# Mutating an antibody Fv against a Deinococcus META domain-containing protein

The target was a META domain-containing protein from Deinococcus, possibly a single domain of it: MLTLLAALSLLPGPVWSLTRITPAGRESFTLGPRLTPPSLTLSRLALPTGTLGVTGTTGCSPLKGRVTVRGAAVRFTVLNAGTTERCPDHALGLREDFLRLLSGATRSEVRDQTLILSGAAGELVFTRRSAGPRGP

The starting Fv, numbered sequentially along each chain: VH: EVQLVESGGGLVQPGGSLRLSCAASGFTLSKYRMHWVRQAPGKGLEWVASILTKYGRPSYADSVKGRFTISADTSKNTAYLQMNSLRAEDTAVYYCARDDLPKGTPYGPDAMSYWGQGTLVTVSS VL: DIQMTQSPSSLSASVGDRVTITCRASQSIDDYLAWYQQKPGKAPKLLIYSASTLQSGVPSRFSGSRSGTDFTLTISSLQPEDFATYYCQQDLNYPLTFGQGTKVEIK

Here is the predicted structure of the unmutated complex.
């Protein structure tokens, strides 16, 4: 089992695309093909040890932030989540819940192709996208 | 316990205006998408307008764009349809409707599960 | 715009018959389709959402299915209270659009 920090020892890191969201007290929702998944890319910056840069998308707007990582413990700070001008109606609710659960996440777990972020607000499950052209 | 009650229909001359109200109870208006759907006498259902009330995002049918305005007053838990420059072809029963699911969750397909009783608008010379 | 074409426009059937109503979307709408029942003088009532999910309180004789852009509402054993007009509706893209309706008459 790898920590989030150890899994991102090489830059740039993999793209983590949201595949399942479970807000606290509600049923899990698996993203279907008609929703553009929120995504994260984590990168090392010239910052204190254990702080990573966050870039990605909310599914309909760009996302920029930081994450402080200490073992399995995490704390995300969203610096910019863009505007909703280009968000279709059905993407707005997902963006709102994604940002809320991301900002409320306190734990991380990385298993092979899966990143799980969790906290009192709920759980986000991401799948790693292809890292690049490294064929068989 | 969810209820929607339309009001404000009536007889109006072409070129006139009316404001329809949809008073909501049993739920918080700001969490849902609201719709106006009309039905001319002897005809089918026609979507008129929707509003995603939390974000104030309206959408309109082409036949009413520029003439009708959908809005919501969350303090009164009421949606509105301001209808201007009315035409004979706007004559219909107007229903307000709410989506089944809150627009925060779940994120999948939805449908208009709650409807009011309708209010008649007649546009006649 | 996404056009929804229902067939037939009307039908007559006997109590106990299996009734099938179809609705075709002019482009892919995934499962963003609902079916409504409307009786004379009443507001529409939701029967099916997400193409095949039965709304709470709707009798199990109603079912919905999808094959590509073709959608089907089935009443497995028609009852006297099922005399009504039925509408399909897509909710993928604005403008939201209804089919023209299918009137079911009981012989």
């Amino acid at each position: 089992m790898l920590t989030l920090l150890a899994a991102l020892s090489l830059l740039p890191g993999p793209v983590w695309s949201l595949t399942r969201i479970t807000p606290a007290g509600r049923e899990s929702f698996t993203l279907g093909p008609r929703l553009t998944p929120p995504s994260l890319t984590l990168s090392r910056l010239a910052l204190p040890t254990g702080t990573l840069g966050v870039t990605g998308t909310t599914g309909c707007s760009p996302l920029k932030g930081r994450v402080t990582v200490r073992g399995a413990a995490v704390r995300f700070t969203v610096l910019n989540a863009g505007t909703t001008e280009r968000c279709p109606d059905h993407a707005l609710g997902l963006r709102e819940d994604f940002l809320r659960l991301l900002s409320g996440a306190t734990r991380s777990e990385v298993r092979d192709q899966t990143l799980i972020l969790s906290g009192a607000a709920g759980e986000l499950v991401f799948t790693r996208r292809s890292a690049g052209p490294r064929g068989p | 316990e969810v209820q929607l009650v339309e009001s404000g229909g009536g007889l109006v001359q072409p070129g006139g205006s009316l404001r329809l109200s949809c008073a909501a109870s049993g739920f918080t208006l700001s969490k849902y998408r609201m719709h106006w759907v009309r039905q001319a006498p002897g005809k089918g259902l026609e979507w008129v307008a929707s509003i995603l009330t939390k974000y104030g995002r309206p959408s309109y049918a082409d036949s009413v764009k520029g003439r009708f305005t959908i809005s919501a007053d969350t303090s009164k838990n009421t949606a509105y349809l301001q209808m201007n420059s009315l035409r004979a072809e706007d004559t219909a029963v107007y229903y307000c409707a709410r989506d089944d699911l809150p627009k925060g969750t779940p994120y999948g397909p939805d449908a208009m599960s709650y409807w009011g009783q309708g209010t008649l608008v007649t546009v006649s010379s | 715009d996404i056009q929804m074409t229902q067939s037939p426009s009307s039908l007559s059937a006997s109590v106990g018959d299996r009734v099938t109503i179809t609705c075709r979307a002019s482009q892919s709408i995934d499962d963003y389709l609902a079916w409504y029942q409307q009786k004379p003088g009443k507001a529409p009532k939701l029967l099916i959402y997400s193409a095949s999910t039965l709304q709470s309180g709707v009798p199990s004789r109603f079912s919905g299915s999808r094959s590509g852009t073709d959608f089907t509402l089935t009443i497995s054993s028609l009852q006297p209270e099922d005399f009504a007009t039925y509408y399909c509706q897509q909710d993928l893209n604005y403008p939201l659009t209804f089919g023209q309706g299918t009137k079911v008459e009981i012989k």

The structures and effects described here are a structural model's predictions, plausible but never measured.

## Candidate 1

Mutating Y to N at VH position 55, in CDR-H2, worsened predicted binding. Asparagine replaced an aromatic ring with a small amide, but neither Fv could be placed reliably on the target, so no contact explained the loss. The starting design remained the reference.

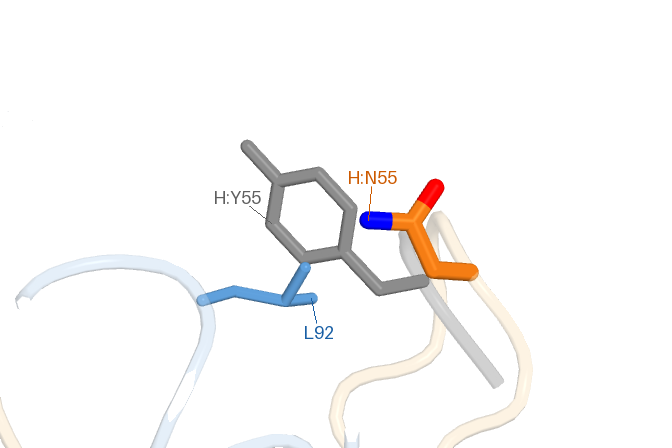
Y (gray) to N (orange) at VH position 55, with target L92 (blue). Throughout, dashed lines are the polar contacts of just the one model drawn; the text goes by what most predictions agree on, which may be fewer bonds.

## Candidate 2

For K to T at VH position 54, the model expected binding to fall. The mutation removed a positive charge from CDR-H2, though the binding mode was again too uncertain to interpret. K54 was kept.

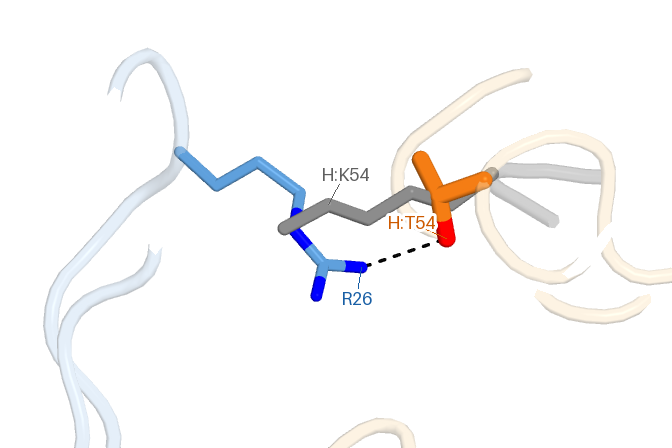
K to T at VH position 54, with target R26.

## Candidate 3

Swapping L to I at VH position 52 (CDR-H2) and Y to F at VL position 94 (CDR-L3) gave a weaker predicted binder. One mutation moved a branch point and the other removed a hydroxyl. No dependable structure showed which mattered, and both were dropped.

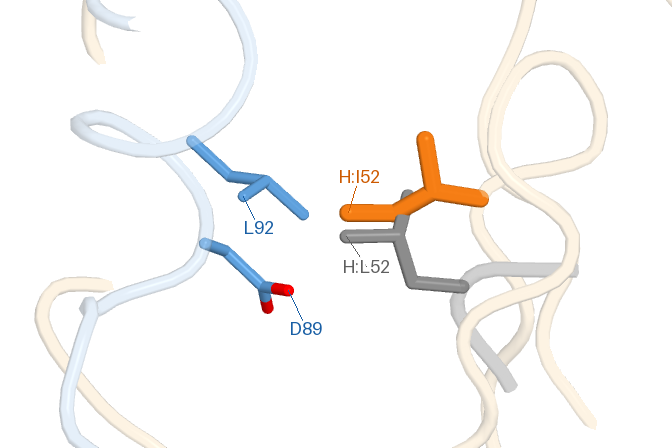
L to I at VH position 52, with target D89 and L92.

## Candidate 4

With P to R at VH position 106, in CDR-H3, predicted affinity rose. The Fv now had a credible placement, with R106 resting against target F29. Arginine's long, flat-tipped side chain suits an aromatic neighbor, and removing proline may also have freed the loop. This candidate became the reference.

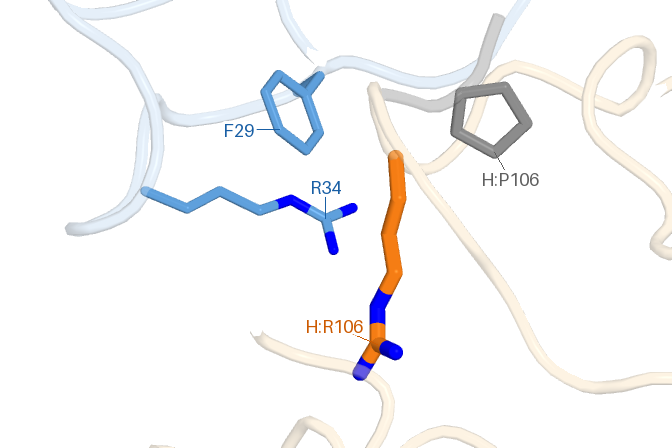
P to R at VH position 106, with target F29 and R34.

## Candidate 5

In the candidate with P to L at VH position 109, the modelled hold on the target was weaker. P109 had lain against target R34 and made a backbone hydrogen bond to it, whereas leucine left the complex ill-defined. Proline's rigidity may have shaped this part of CDR-H3, and it was retained.

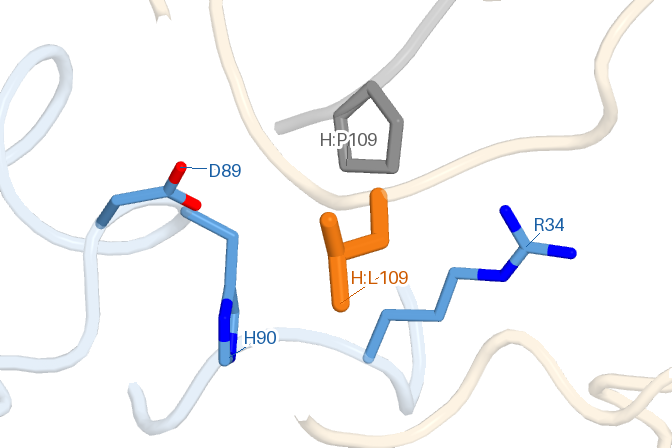
P to L at VH position 109, with target R34, D89 and H90.

## Candidate 6

Together, R to L at VH position 106 and P to T at VH position 109 made predicted binding worse. L106 gave up target F29 and only grazed D89, H90 and G93, while T109 scarcely reached target R34. Target D89 also lost its salt bridge with VH R33 and its hydrogen bond with VL Y94, suggesting a wider disturbance. Neither mutation was kept.

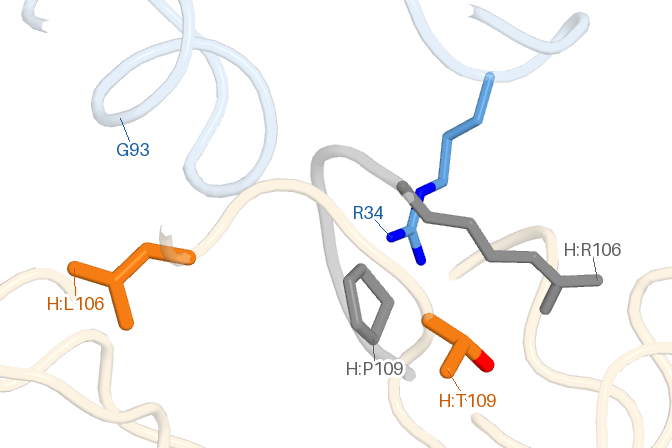
R to L at VH position 106 and P to T at 109, with target R34 and G93.

## Candidate 7

For R to Y at VH position 106, binding was expected to fall sharply. Arginine had packed against target F29, but tyrosine yielded no trustworthy arrangement, leaving the size of the loss unexplained. The reference stood.

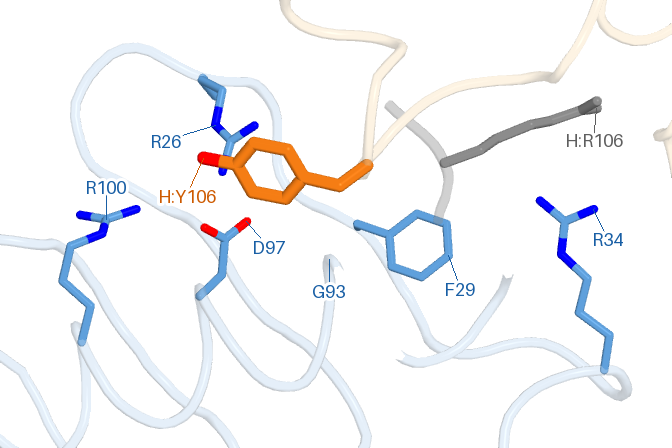
R to Y at VH position 106, with target residues including R26, F29 and D97.

## Candidate 8

After a swap of R to F at VH position 106, the Fv ended up a weaker predicted binder. Rather than stacking on target F29, the ring merely brushed D89, H90 and G93. Hydrophobic bulk seemed a poor substitute for arginine's reach or charge, so R106 stayed.

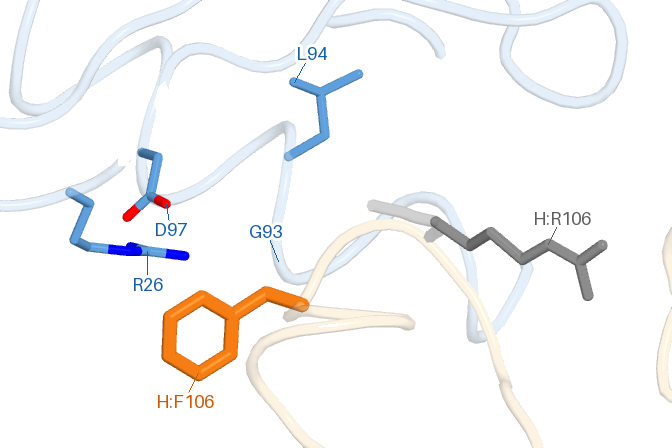
R to F at VH position 106, with target R26, G93, L94 and D97.

## Candidate 9

With R to S at VH position 33, in CDR-H1, computed affinity fell steeply. R33 had pressed against target D89 in a salt bridge, which a short, neutral serine cannot form. The mutant had no reliable placement, suggesting that this charge pair anchored the Fv. R33 was retained.

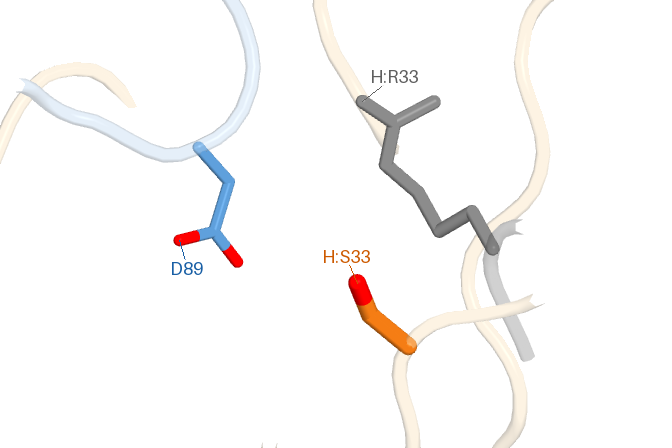
R to S at VH position 33, with target D89.

## Candidate 10

In the candidate with P to T at VH position 58 and D to S at VL position 30, the predicted hold was stronger. Position 58, in CDR-H2, made no lasting target contact before or after. In CDR-L1, S30 lightly touched target R34, whereas D30 had lacked a consistent partner. So faint a contact did not explain the gain, and neither mutation was tested alone. Both entered the reference.

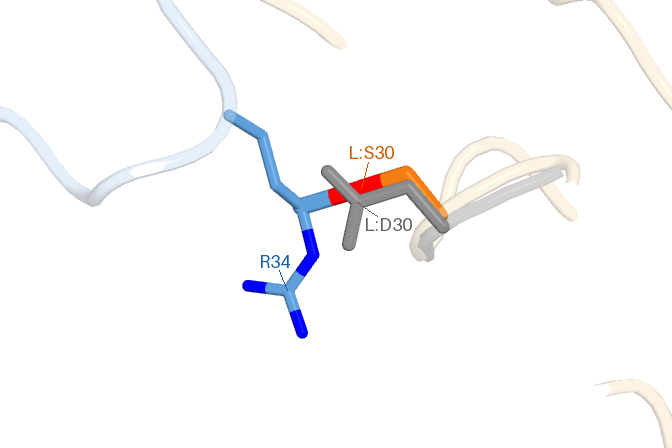
D to S at VL position 30, with target R34.

## Candidate 11

Combining G to H at VH position 104 with S to A at VH position 113, both in CDR-H3, improved predicted binding. H104 kept glycine's backbone hydrogen bond to target R26 and added packing and hydrogen bonds with the target helix at E96 and D97. VH Y107 also gained a backbone hydrogen bond to target R34. Position 113 had no stable contact either way.

Histidine can donate hydrogen bonds to carboxylates, making it a plausible contributor, although its effect was not isolated. This candidate became the reference.

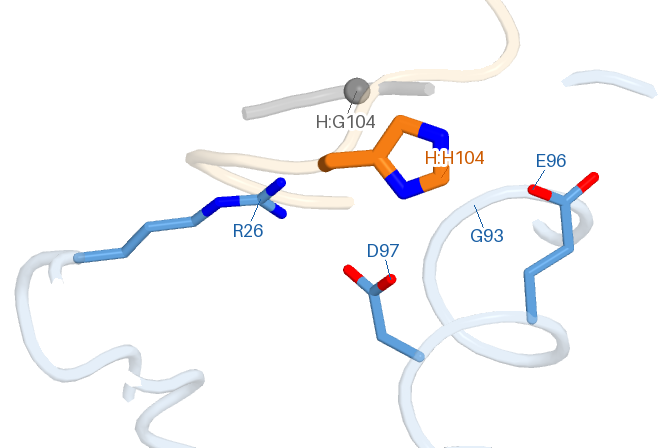
G to H at VH position 104, with target R26, G93, E96 and D97.

## Candidate 12

For R to S at VH position 106 with G to M at VH position 108, the model expected binding to fall. Position 106 traded what was now a light touch on target F29 for one on H90. M108 packed against F29, whereas glycine had skimmed target R34, L35 and H90. VH L52 gained packing on target D89, but VH Y107 lost its backbone bond to R34. The added packing may not have repaid a change in loop shape, and the pair was dropped.

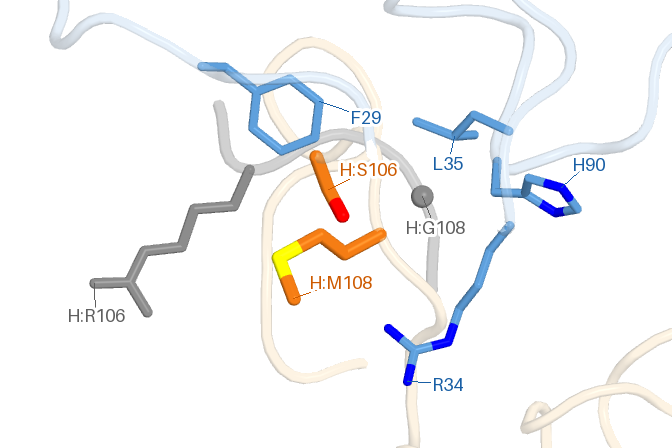
G to M at VH position 108 and R to S at 106, with target F29, R34, L35 and H90.

## Candidate 13

Swapping P to S at VH position 102 and H to G at VH position 104 left a weaker predicted binder. Serine lost proline's packing on target L92, and glycine kept the backbone bond to target R26 but lost E96 and D97. Packing also lapsed between VH Y55 and target T84, and between VH L101 and target D89 and H90. Either mutation could have loosened the fit along the helix, and neither was kept.

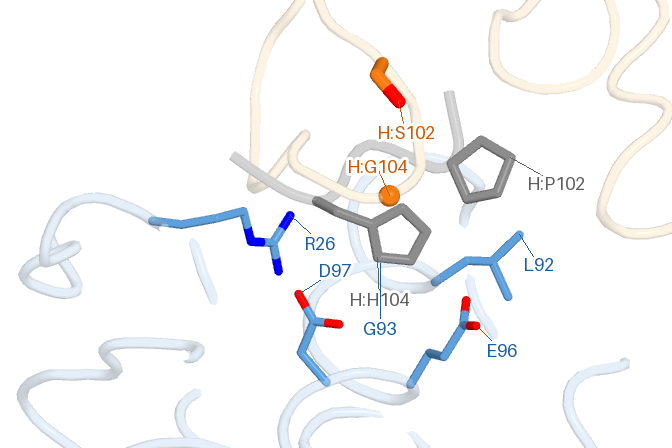
H to G at VH position 104 and P to S at 102, with target R26, L92, G93, E96 and D97.

## Candidate 14

With P to W at VH position 109 and Y to Q at VL position 32, predicted affinity fell greatly. W109 leaned on target H90 instead of R34. In CDR-L1, Y32 had packed against both and hydrogen-bonded to H90, but glutamine hardly reached them.

VH Y55 lost its packing on target T84, as did VH L101 on D89 and H90, although VH L52 gained some on D89. VH R106 came up against target R26, a probably repulsive pairing of positive charges. The two mutations' effects could not be separated, and the reference stood.

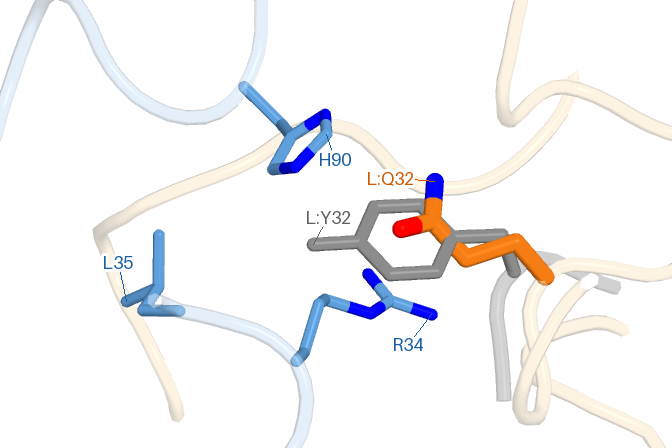
Y to Q at VL position 32, with target R34, L35 and H90.

## Candidate 15

In the candidate with Y to H at VH position 55 and P to V at VH position 109, the computed hold was weaker. H55 preserved contact with target L92 and the hydrogen bond to E96, but packed against E96 instead of T84. V109 only grazed target R34. VL S50 gained a hydrogen bond to R34, while VH Y107 lost its backbone bond there and VH P102 lost its packing on L92. The losses apparently outweighed the gains, and both mutations were discarded.

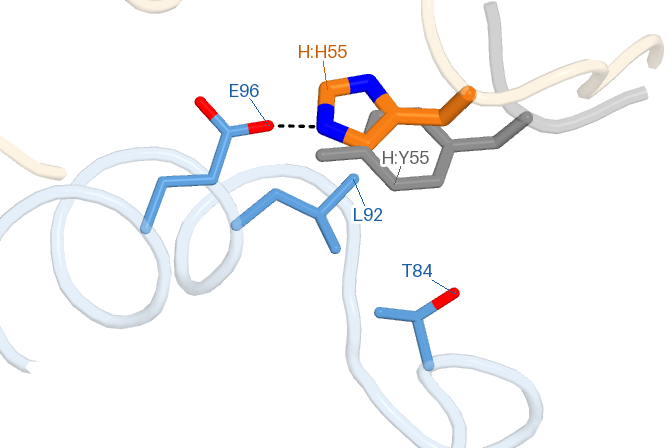
Y to H at VH position 55, with target T84, L92 and E96.

## The resulting Fv

Candidate 11 was the best design: VH: EVQLVESGGGLVQPGGSLRLSCAASGFTLSKYRMHWVRQAPGKGLEWVASILTKYGRTSYADSVKGRFTISADTSKNTAYLQMNSLRAEDTAVYYCARDDLPKHTRYGPDAMAYWGQGTLVTVSS VL: DIQMTQSPSSLSASVGDRVTITCRASQSISDYLAWYQQKPGKAPKLLIYSASTLQSGVPSRFSGSRSGTDFTLTISSLQPEDFATYYCQQDLNYPLTFGQGTKVEIK

It carried P to T at position 58, G to H at 104, P to R at 106 and S to A at 113 in VH, plus D to S at VL position 30. Its predicted binding was far better than the starting design's, and its interface was modelled with moderate confidence.

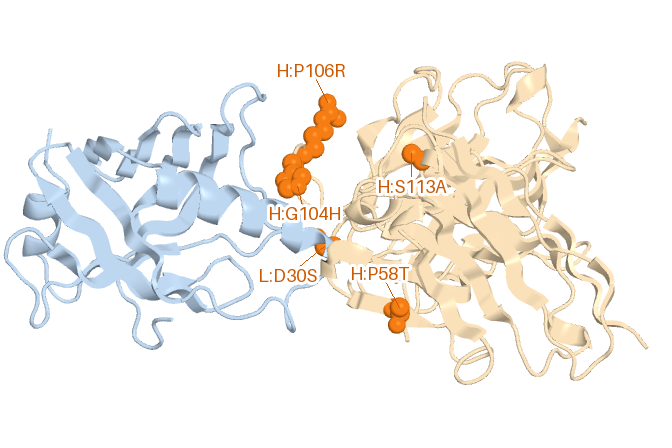
The final complex, with the target pale blue, the Fv pale orange and the mutated side chains as orange spheres.

## What this target wants

The predictions favored positive charges and hydrogen-bond donors facing the target's acidic helix. VH R33, VH R57 and VL Y94 met D89; VH K54, Y55 and H104 met E96; and VH H104 and Y107 met D97.

Nonpolar and aromatic side chains supplied packing: VH L101 against target D89 and H90, VH P102 and Y55 against L92, and VH Y107 among I21, F29, G93 and L94. Target R34 was held by acidic VL D31, aromatic VL Y32 and rigid VH P109.

The predictions preferred arginine at VH position 106 and argued most strongly against tyrosine there, serine at VH position 33, and tryptophan at VH position 109 combined with glutamine at VL position 32. They also favored leaving VH P109 alone, since every candidate that replaced it fared worse, although only leucine was tested by itself.